# Problems in Binding HPr with a Nanobody

The target is phosphocarrier protein HPr from Planctomycetaceae bacterium. The binder is a nanobody, and both chains are numbered sequentially as shown.

Target sequence: MTAATQELPQGPGPLTARRRVVFTRASGLHLRPADQLVRRAAAFQADIWLEGPGGRASGKSLLDLMVLAAACGTMLEIEARGPDAEEAVAALAALIGTGFEASEEGGHYAR

Starting nanobody, the first template: EVQLVESGGGVVQPGGSLRLSCVASRINYRMKSMAWYRQTPGNQRDWLATIFEGDFTIYADSVKGRFTVSRDNAKNTVYLQMNSLRPEDTALYYCRDKIRGYWGQGTLVTVSS

Predicted structure:
């Protein structure tokens, strides 16, 4: 009879998460922090992307991340789609936002 | 074969606290990145908290400020401290090895008067 439902449209797949974070590492997104990002992202089933002014990169591709070439102060958006998307964005946002001080070894990365 | 074993579940009143433990069955099993989840009947498992190898932690928004994940490497144990418990926290709680993919068997937490 009526299709007059006022429910919101279905979102993009069952689990999607997004979070914006400022890249805070003074020396930029070079090989070492890019490798840290890839290793952190590899622990998640979700597909993961980072987007900045220079484009969009897979969070699981070292080459993509190095091409992204984020500089200190750059706003990045993290997007994840999959069963662990919320955890994935939280993990990457924490790593990026602390300038990679949140390493798995608990070490403190100065600048 | 390695098994993860959760313990510490039980019945607690609203506002109360409970500490869950997760141990591996083998003494030489090195816990690296470990996470806690919970599940209610008819629903998918919800991620709660993760502790990484360097003791860096992250939390789901729904439990941030109330739950704390920690580890004691000497006892090869990961903990979930749950404070200010609410009836909606009633669930089966699981630990998981995020690197190897092993799940524990779960421990039941019931928050009820």
């Amino acid at each position: 009879m009526t299709a007059a439902t006022q429910e919101l449209p279905q979102g993009p797949g069952p689990l999607t998460a997004r979070r914006r974070v400022v890249f805070t590492r003074a020396s930029g997104l070079h090989l070492r922090p890019a490798d840290q990002l890839v290793r952190r992202a590899a622990a998640f089933q979700a597909d993961i992307w980072l987007e900045g002014p220079g484009g969009r990169a897979s969070g699981k591709s070292l080459l993509d991340l190095m091409v992204l070439a984020a500089a200190c102060g750059t706003m990045l958006e993290i997007e994840a789609r999959g069963p662990d998307a919320e955890e994935a964005v939280a993990a990457l946002a924490a790593l990026i936002g602390t300038g990679f001080e949140a390493s798995e070894e608990g070490g403190h990365y100065a600048r | 074969e390695v098994q993860l074993v959760e313990s510490g579940g039980g019945v607690v009143q609203p506002g109360g606290s409970l500490r869950l433990s997760c141990v591996a069955s083998r003494i030489n099993y090195r816990m690296k990145s470990m996470a806690w989840y919970r599940q209610t009947p008819g629903n998918q498992r919800d991620w709660l908290a993760t502790i990484f190898e360097g003791d860096f932690t992250i939390y789901a928004d729904s439990v941030k400020g109330r739950f704390t994940v920690s580890r004691d490497n000497a006892k090869n144990t990961v903990y979930l401290q749950m404070n200010s418990l609410r009836p909606e926290d009633t669930a089966l709680y699981y630990c998981r090895d995020k690197i190897r993919g092993y799940w524990g068997q779960g421990t039941l937490v019931t928050v009820s008067s």

Every structure and every binding outcome given here comes out of a model; none has been measured.

## 1. T50S and F56L

Problem: Two CDR2 residues change. In the template, Thr50 hydrogen-bonds to the target's Glu87, and Phe56 packs against the target's Ala94 and Ala102. Where does the T50S, F56L mutant stand relative to the template in predicted binding?

Solution: Level with the template, by the model's estimate, so the template stays as it is. Ser50 keeps the hydrogen bond to Glu87, while Leu56 holds on to Ala94 but not Ala102, in a somewhat shifted pose. A likely reason is that both replacements keep the character of the originals: Ser still has a hydroxyl, and Leu is still greasy.

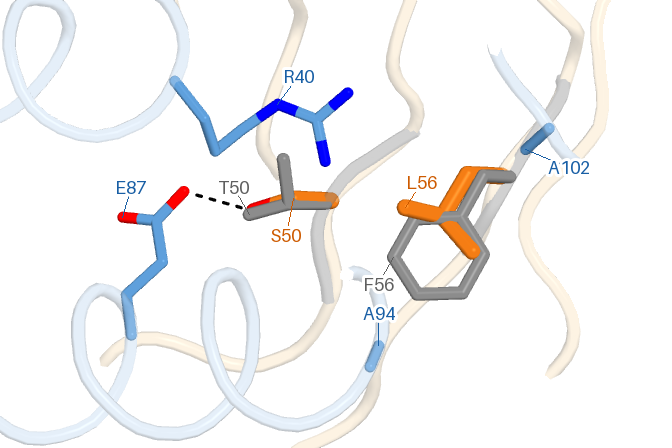
Close-up of T50S and F56L, the old binder laid onto the new pose, with old side chains gray, new ones orange and target residues Arg40, Glu87, Ala94 and Ala102 blue. Here and below, any dashes link polar atoms that lie close in one sampled model; only those that persist from model to model count as bonds in the text.

## 2. S33W, F56W and I99M

Problem: Ser33 in CDR1 and Ile99 in CDR3 have no steady contact with the target. Phe56 in CDR2 packs against Ala94 and Ala102. Would the mutant with all three changes be expected to outcompete the template for HPr?

Solution: Yes, plausibly it would, and by a large predicted margin. All three changes enter the template. Trp33 now packs on the target's Arg40, Ala43 and Phe44, and Trp56 on Thr98 and Glu101. Met99 still has no steady contact. The pose shifts: the binder's Tyr37 gains packing on Glu87, while Thr50 loses its hydrogen bond there. The added aromatic surface probably helps, but the changes arrive together, so none can be credited alone.

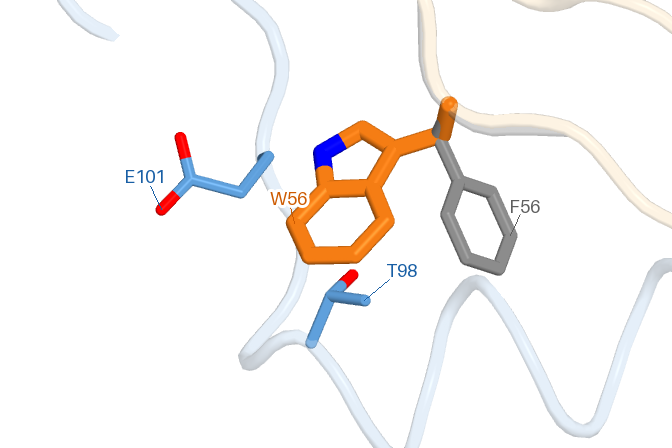
Close-up of F56W, the old binder laid onto the new pose, with target residues Thr98 and Glu101.

## 3. W33M

Problem: Trp33 in CDR1 lies against the target's Arg40, Ala43 and Phe44. Met is also hydrophobic, but slimmer and not aromatic. How would you describe the impact of W33M on predicted binding?

Solution: Negative, most likely, and large. The template keeps Trp33. The model finds no pose for this mutant that it can trust, so no new contacts can be read. With only one change made, the loss belongs to position 33; Met probably cannot replace the broad surface of Trp.

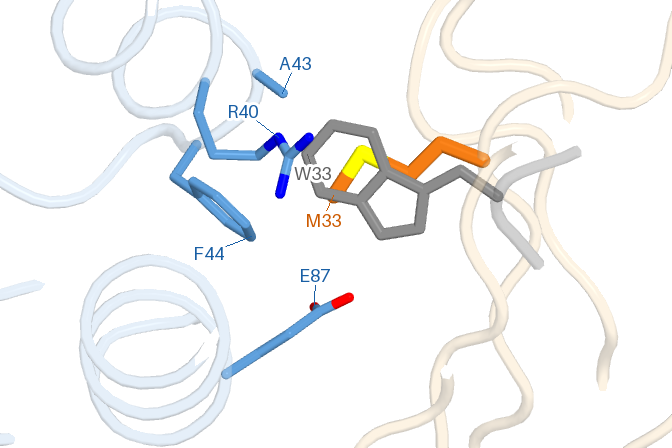
Close-up of W33M, with target residues Arg40, Ala43, Phe44 and Glu87.

## 4. R30P, W33R and F52S

Problem: Arg30 in CDR1 has no steady target contact. Trp33 packs on Arg40, Ala43 and Phe44, and Phe52 in CDR2 packs on Arg40 and Ala91. Where does the mutant with all three changes stand relative to the template in predicted binding?

Solution: Well behind the template, which is kept. Again the predicted placement is too uncertain to yield contacts. Two large hydrophobic side chains give way to polar ones, and W33R also puts a positive charge where the template packs on the target's positive Arg40. That probably hurts, though the share of each change, R30P included, stays unknown.

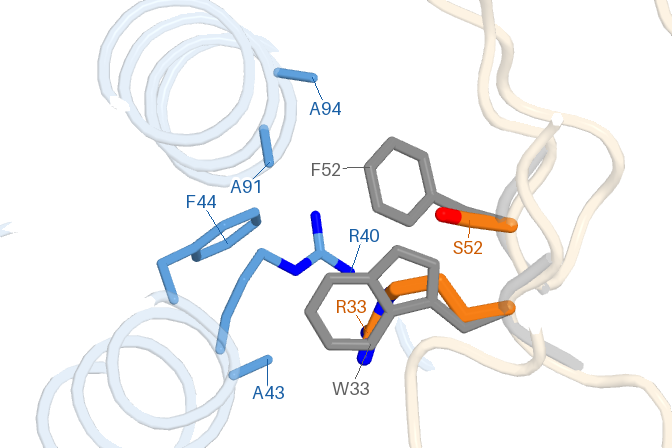
Close-up of W33R and F52S, the mutant laid onto the earlier design's pose, with target residues Arg40, Ala43, Phe44, Ala91 and Ala94.

## 5. N28G and I58V

Problem: Asn28 in CDR1 has no steady contact with the target. Ile58 in CDR2 packs on the target's Ala90 and Ala91. Would the mutant with both changes be expected to outcompete the template?

Solution: Yes, plausibly it would, by a clear predicted margin, and both changes are carried forward. Gly28 still has no steady contact. Val58 packs on Ala90 alone, while the unchanged Phe52 gains packing on Ala102. This modest exchange does not really explain the gain, and the two changes cannot be separated.

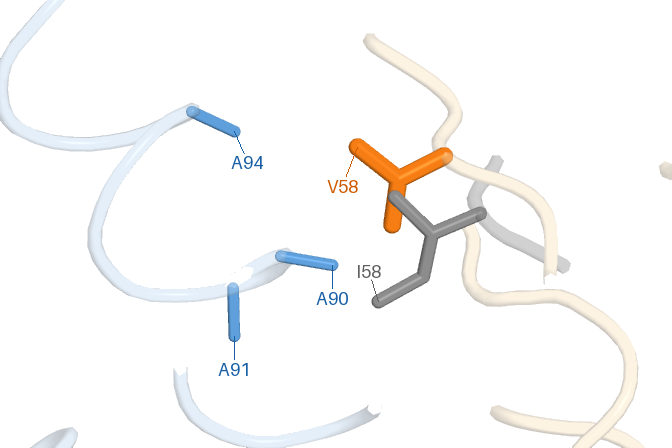
Close-up of I58V, with target residues Ala90, Ala91 and Ala94.

## 6. K32R and F52Y

Problem: Lys32 in CDR1 has no steady target contact here. Phe52 in CDR2 now packs on Arg40, Ala91, Ala94 and Ala102. How would you describe the impact of K32R with F52Y on predicted binding?

Solution: Negative, most likely, and large, so neither change is kept. No dependable pose emerges. K32R preserves the positive charge, whereas F52Y puts a polar hydroxyl on a ring that sits largely among alanines. The second looks the likelier culprit, but this pair alone cannot settle it.

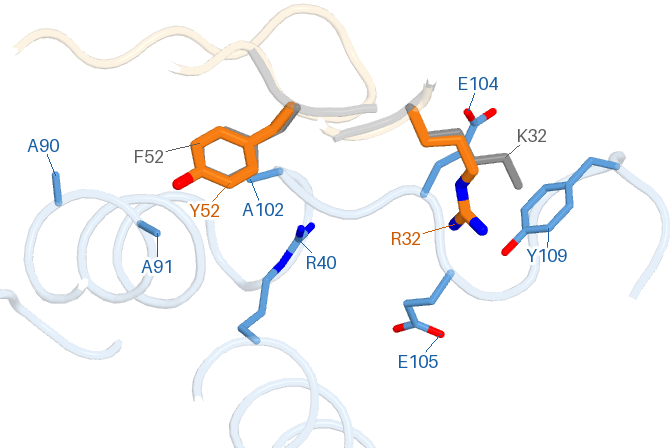
Close-up of K32R and F52Y, the mutant laid onto the earlier design's pose, with target residues including Arg40, Ala90, Ala91, Ala102 and Glu105.

## 7. F52W

Problem: Phe52 packs on the target's Arg40, Ala91, Ala94 and Ala102. Trp is aromatic too, but larger. Where does the F52W mutant stand relative to the template in predicted binding?

Solution: Far behind the template, which keeps Phe52. The model cannot place this mutant with any assurance. Aromatic character is evidently not enough at position 52; the extra bulk of Trp may be more than the site accommodates.

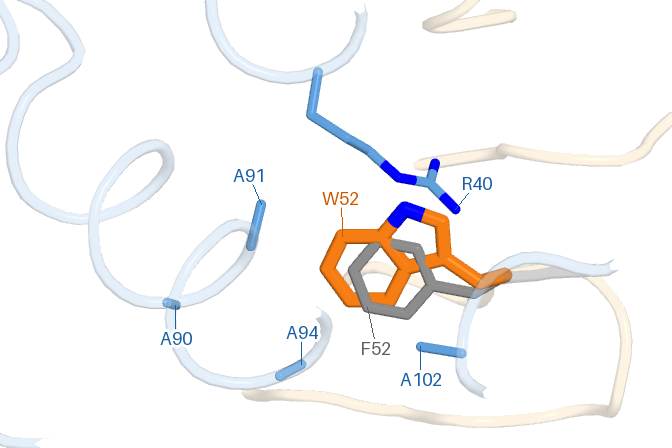
Close-up of F52W, the mutant laid onto the earlier design's pose, with target residues Arg40, Ala90, Ala91, Ala94 and Ala102.

## 8. W33S

Problem: This change returns position 33 to the Ser of the starting design, while the rest of the template stays. Trp33 packs on Arg40, Ala43 and Phe44. Would the W33S mutant be expected to outcompete the template?

Solution: No, plausibly it would lose, and heavily. Trp33 stays. Ser33 has no steady contact, and the pose shifts. Thr50 regains a hydrogen bond to Glu87, Phe52 reaches Phe44 and Trp56 reaches Arg40, but Tyr37 loses its hydrogen bond and packing at Glu87, and Phe52 loses Ala102. Small, polar Ser probably cannot cover the surface that Trp covers.

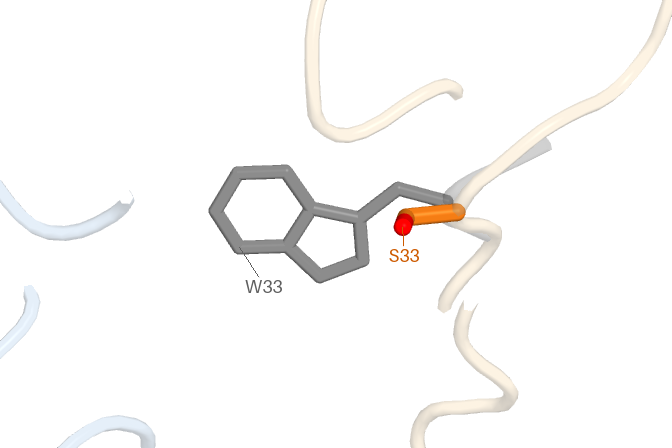
Close-up of W33S, the old binder laid onto the new pose, with no target residue close enough to be drawn.

## 9. K32Y, W33S and W56F

Problem: Lys32 has no steady contact, Trp33 packs on Arg40, Ala43 and Phe44, and Trp56 in CDR2 packs on Thr98 and Ala102. How would you describe the impact of the three changes together on predicted binding?

Solution: Negative, most likely, and large; the template is unchanged. Tyr32 and Ser33 make no steady contact. In a shifted pose, Phe56 packs on Arg40, Ala94, Leu95 and Thr98, yet that does not rescue the design. Since W33S is just as damaging by itself, it may account for much of the loss, leaving K32Y and W56F unjudged.

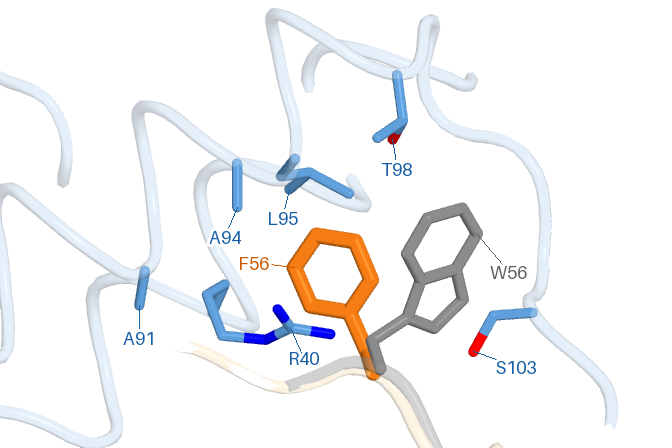
Close-up of W56F, the old binder laid onto the new pose, with target residues Arg40, Ala91, Ala94, Leu95, Thr98 and Ser103.

## 10. F52Y

Problem: Here the Phe52 change from problem 6 appears without K32R. Phe52 packs on Arg40, Ala91, Ala94 and Ala102. Where does the F52Y mutant stand relative to the template in predicted binding?

Solution: Far behind the template, so Phe52 remains. Once more there is no pose solid enough to read contacts from. F52Y is therefore damaging without help from K32R. Tyr differs from Phe by one hydroxyl, and that polar group probably sits poorly on this mostly greasy patch.

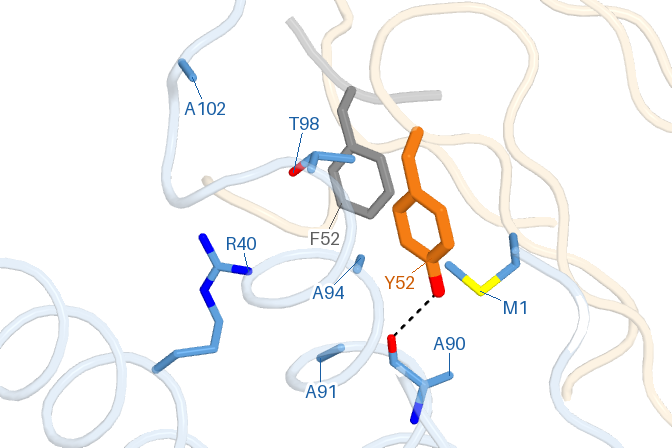
Close-up of F52Y, with target residues including Arg40, Ala90, Ala91, Ala94, Thr98 and Ala102.

## 11. W33Y, F52L and V58M

Problem: Trp33 packs on Arg40, Ala43 and Phe44; Phe52 on Arg40, Ala91, Ala94 and Ala102; Val58 in CDR2 on Ala90. Would the mutant with all three changes be expected to outcompete the template?

Solution: No, plausibly it would lose by a wide margin, and none of the changes is kept. The modelled complex is too uncertain to show what the new residues touch. Tyr and Leu are both smaller than the residues they replace, which may cost packing at two sites, but the three effects cannot be told apart.

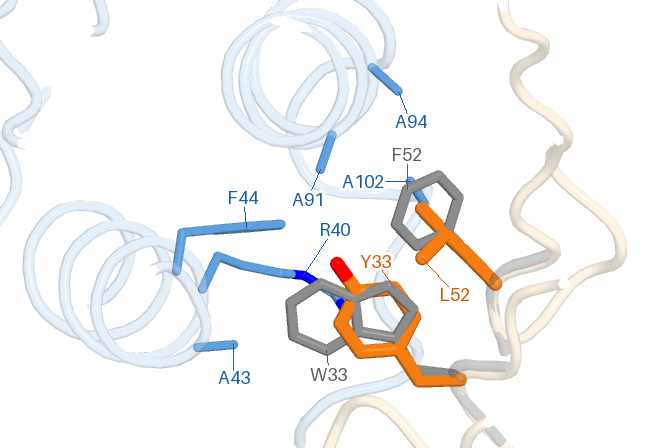
Close-up of W33Y and F52L, the mutant laid onto the earlier design's pose, with target residues Arg40, Ala43, Phe44, Ala91, Ala94 and Ala102.

## 12. F52L and W56S

Problem: Phe52 packs on Arg40, Ala91, Ala94 and Ala102, and its CDR2 neighbor Trp56 on Thr98 and Ala102. How would you describe the impact of changing both on predicted binding?

Solution: Negative, most likely, and plainly so, though not among the heaviest losses. The template keeps both aromatics. The pose shifts, Leu52 only grazes Arg40, Ala91 and Ala94, and Ser56 has just a light touch on Thr98. Two smaller side chains probably leave too little packing; how the loss divides between them is open.

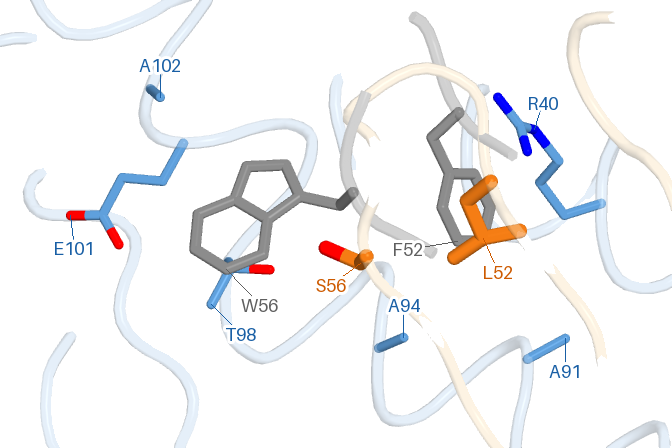
Close-up of F52L and W56S, with target residues Arg40, Ala91, Ala94, Thr98, Glu101 and Ala102.

## 13. T50G

Problem: Thr50 in CDR2 makes only slight contact with the target's Glu87 in the present template. Gly removes the side chain altogether. Where does the T50G mutant stand relative to the template in predicted binding?

Solution: Far behind the template, which keeps Thr50. No trustworthy pose is found. The size of the loss is more than Thr50's slight contact would suggest. Losing the hydroxyl near Glu87 may contribute, since Ser, which retains it, comes out level in problem 1.

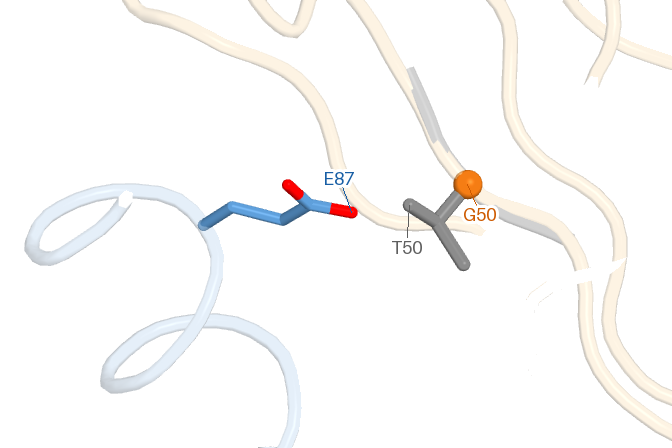
Close-up of T50G, the mutant laid onto the earlier design's pose, with target residue Glu87.

## 14. T50S, W56L and K98R

Problem: Thr50 lightly touches Glu87, and Trp56 packs on Thr98 and Ala102. Lys98 in CDR3 packs on the target's Phe44 and forms a salt bridge with Glu87. Would the mutant with all three changes be expected to outcompete the template?

Solution: Plausibly not; the two look evenly matched, and the template stays. Ser50 still brushes Glu87, and Leu56 packs on Ala94 and Thr98. Arg98 keeps Phe44 and Glu87, adds a salt bridge with Asp84, and its side chain hydrogen-bonds to the backbone of Ala43. Phe52, however, loses Ala102. Arg probably works here because it keeps the positive charge that Lys offers these acidic residues.

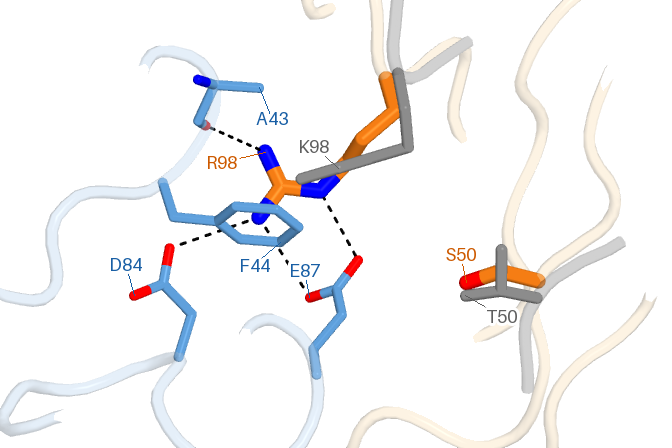
Close-up of T50S and K98R, with target residues Ala43, Phe44, Asp84 and Glu87.

## 15. M31L

Problem: Met31 in CDR1 has no steady contact with the target. Leu is hydrophobic as well. How would you describe the impact of M31L on predicted binding?

Solution: Positive, most likely, and clearly so. Leu31 joins the template. It makes no steady contact either, so the interface does not explain the gain. An indirect effect on the loop is possible, but nothing here demonstrates it.

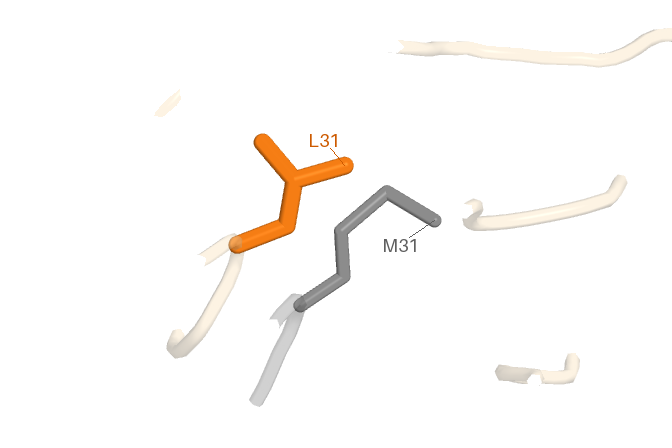
Close-up of M31L, with no target residue close enough to be drawn.

## 16. A35V and W56F

Problem: Ala35 in CDR1 barely reaches Glu87, while Trp56 packs on Thr98 and Ala102. Where does the mutant with both changes stand relative to the template in predicted binding?

Solution: Behind the template, by a plain margin, so neither change is kept. Val35 still only skims Glu87, and Phe56 packs on Thr98, Glu101 and Ala102. Elsewhere Phe52 gains Arg40 but loses Ala102, Lys98 gains Ala43, and the backbone hydrogen bond between the binder's Gly54 and Ala102 disappears. That lost bond may matter, but the blame cannot be assigned to either change.

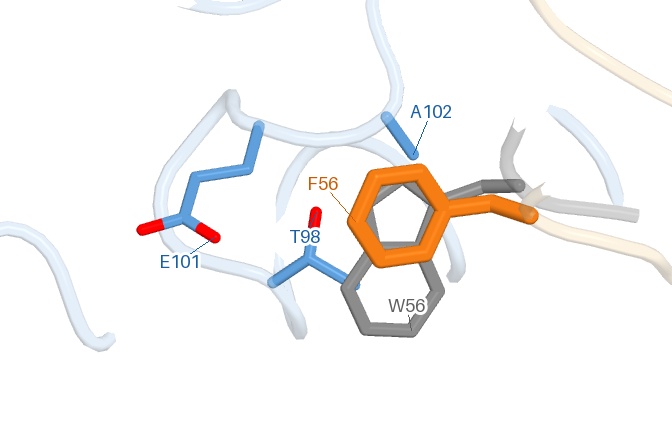
Close-up of W56F, with target residues Thr98, Glu101 and Ala102.

## 17. E53N

Problem: Glu53 in CDR2 forms a salt bridge with the target's Arg40, shares a backbone-to-backbone hydrogen bond with Ala102, and packs on Ser103 and Glu105. Would the E53N mutant be expected to outcompete the template?

Solution: No, plausibly it would lose, and by a lot. Glu53 stays. The Asn53 side chain hydrogen-bonds to the backbone of Glu104 and packs on that residue. Phe52 gains Arg40, and the Trp56 side chain hydrogen-bonds to the backbone of Glu101, but Gly54 loses its backbone bond with Ala102. The likeliest reason is charge: neutral Asn cannot form the salt bridge with Arg40.

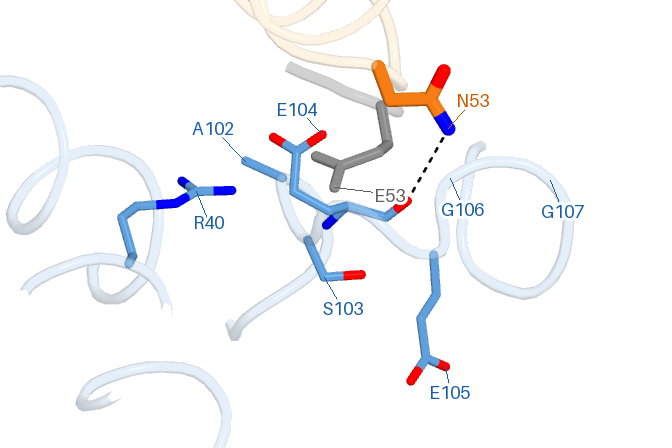
Close-up of E53N, with target residues including Arg40, Ala102, Ser103, Glu104 and Glu105.

## 18. W33F

Problem: Trp33 packs on Arg40, Ala43 and Phe44. Phe is the closest purely hydrophobic aromatic alternative, with a smaller ring. How would you describe the impact of W33F on predicted binding?

Solution: Negative, most likely, and large, so Trp33 is retained. The model offers no pose worth interpreting. Because Phe is aromatic and greasy too, the likely shortfall is size: position 33 seems to need the full breadth of Trp.

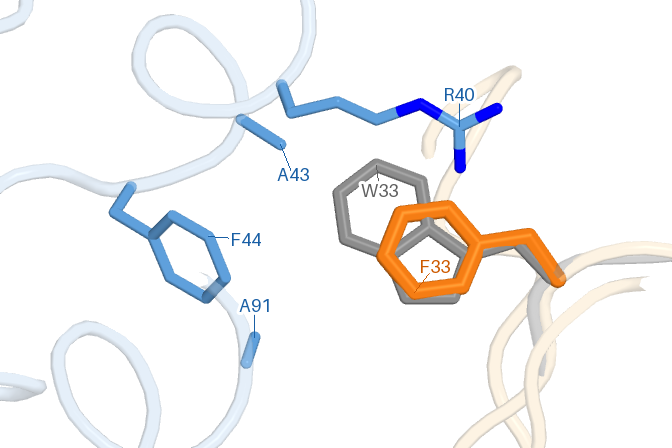
Close-up of W33F, the mutant laid onto the earlier design's pose, with target residues Arg40, Ala43, Phe44 and Ala91.

## The best design

The best design overall is the template as it stands after problem 15. It carries N28G, M31L, S33W, F56W, I58V and I99M, and is predicted to bind far better than the starting nanobody.

Final nanobody: EVQLVESGGGVVQPGGSLRLSCVASRIGYRLKWMAWYRQTPGNQRDWLATIFEGDWTVYADSVKGRFTVSRDNAKNTVYLQMNSLRPEDTALYYCRDKMRGYWGQGTLVTVSS

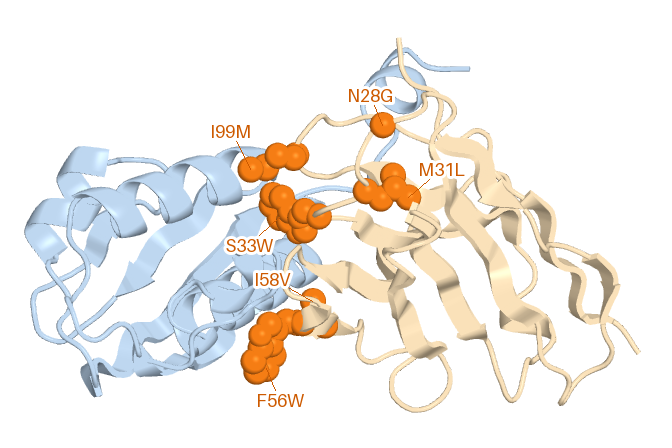
The whole final complex, with the target pale blue, the binder pale orange and the side chains that differ from the start as orange spheres.

## What this target wants from a binder

The predictions favor a large aromatic anchor in CDR1 and a well-fitted one in CDR2. Position 33 calls for Trp, against Arg40, Ala43 and Phe44: Met, Ser and Phe each fail alone, and Arg and Tyr fail in company. Position 52 calls for Phe, against the alanine-rich helix surface: Tyr and Trp each fail alone, and designs with Leu or Ser there also fall behind.

Charge matters around these anchors. Glu53 suits Arg40, and its neutral replacement does badly. A positive residue at 98 suits Glu87; Lys serves, and Arg comes out level alongside other changes. At position 50, near the same Glu87, Thr is favored over Gly, while Ser appears acceptable in combination.

Position 56 is less settled. Trp belongs to the best design, yet Leu holds level twice in company, so a hydrophobic side chain may suffice. Val58 packs on Ala90, but its benefit is never separated from that of N28G. Leu31 helps without touching the target.

What the predictions advise against is trimming or adding polarity at 33 and 52, enlarging 52, neutralizing 53, and stripping the side chain from 50.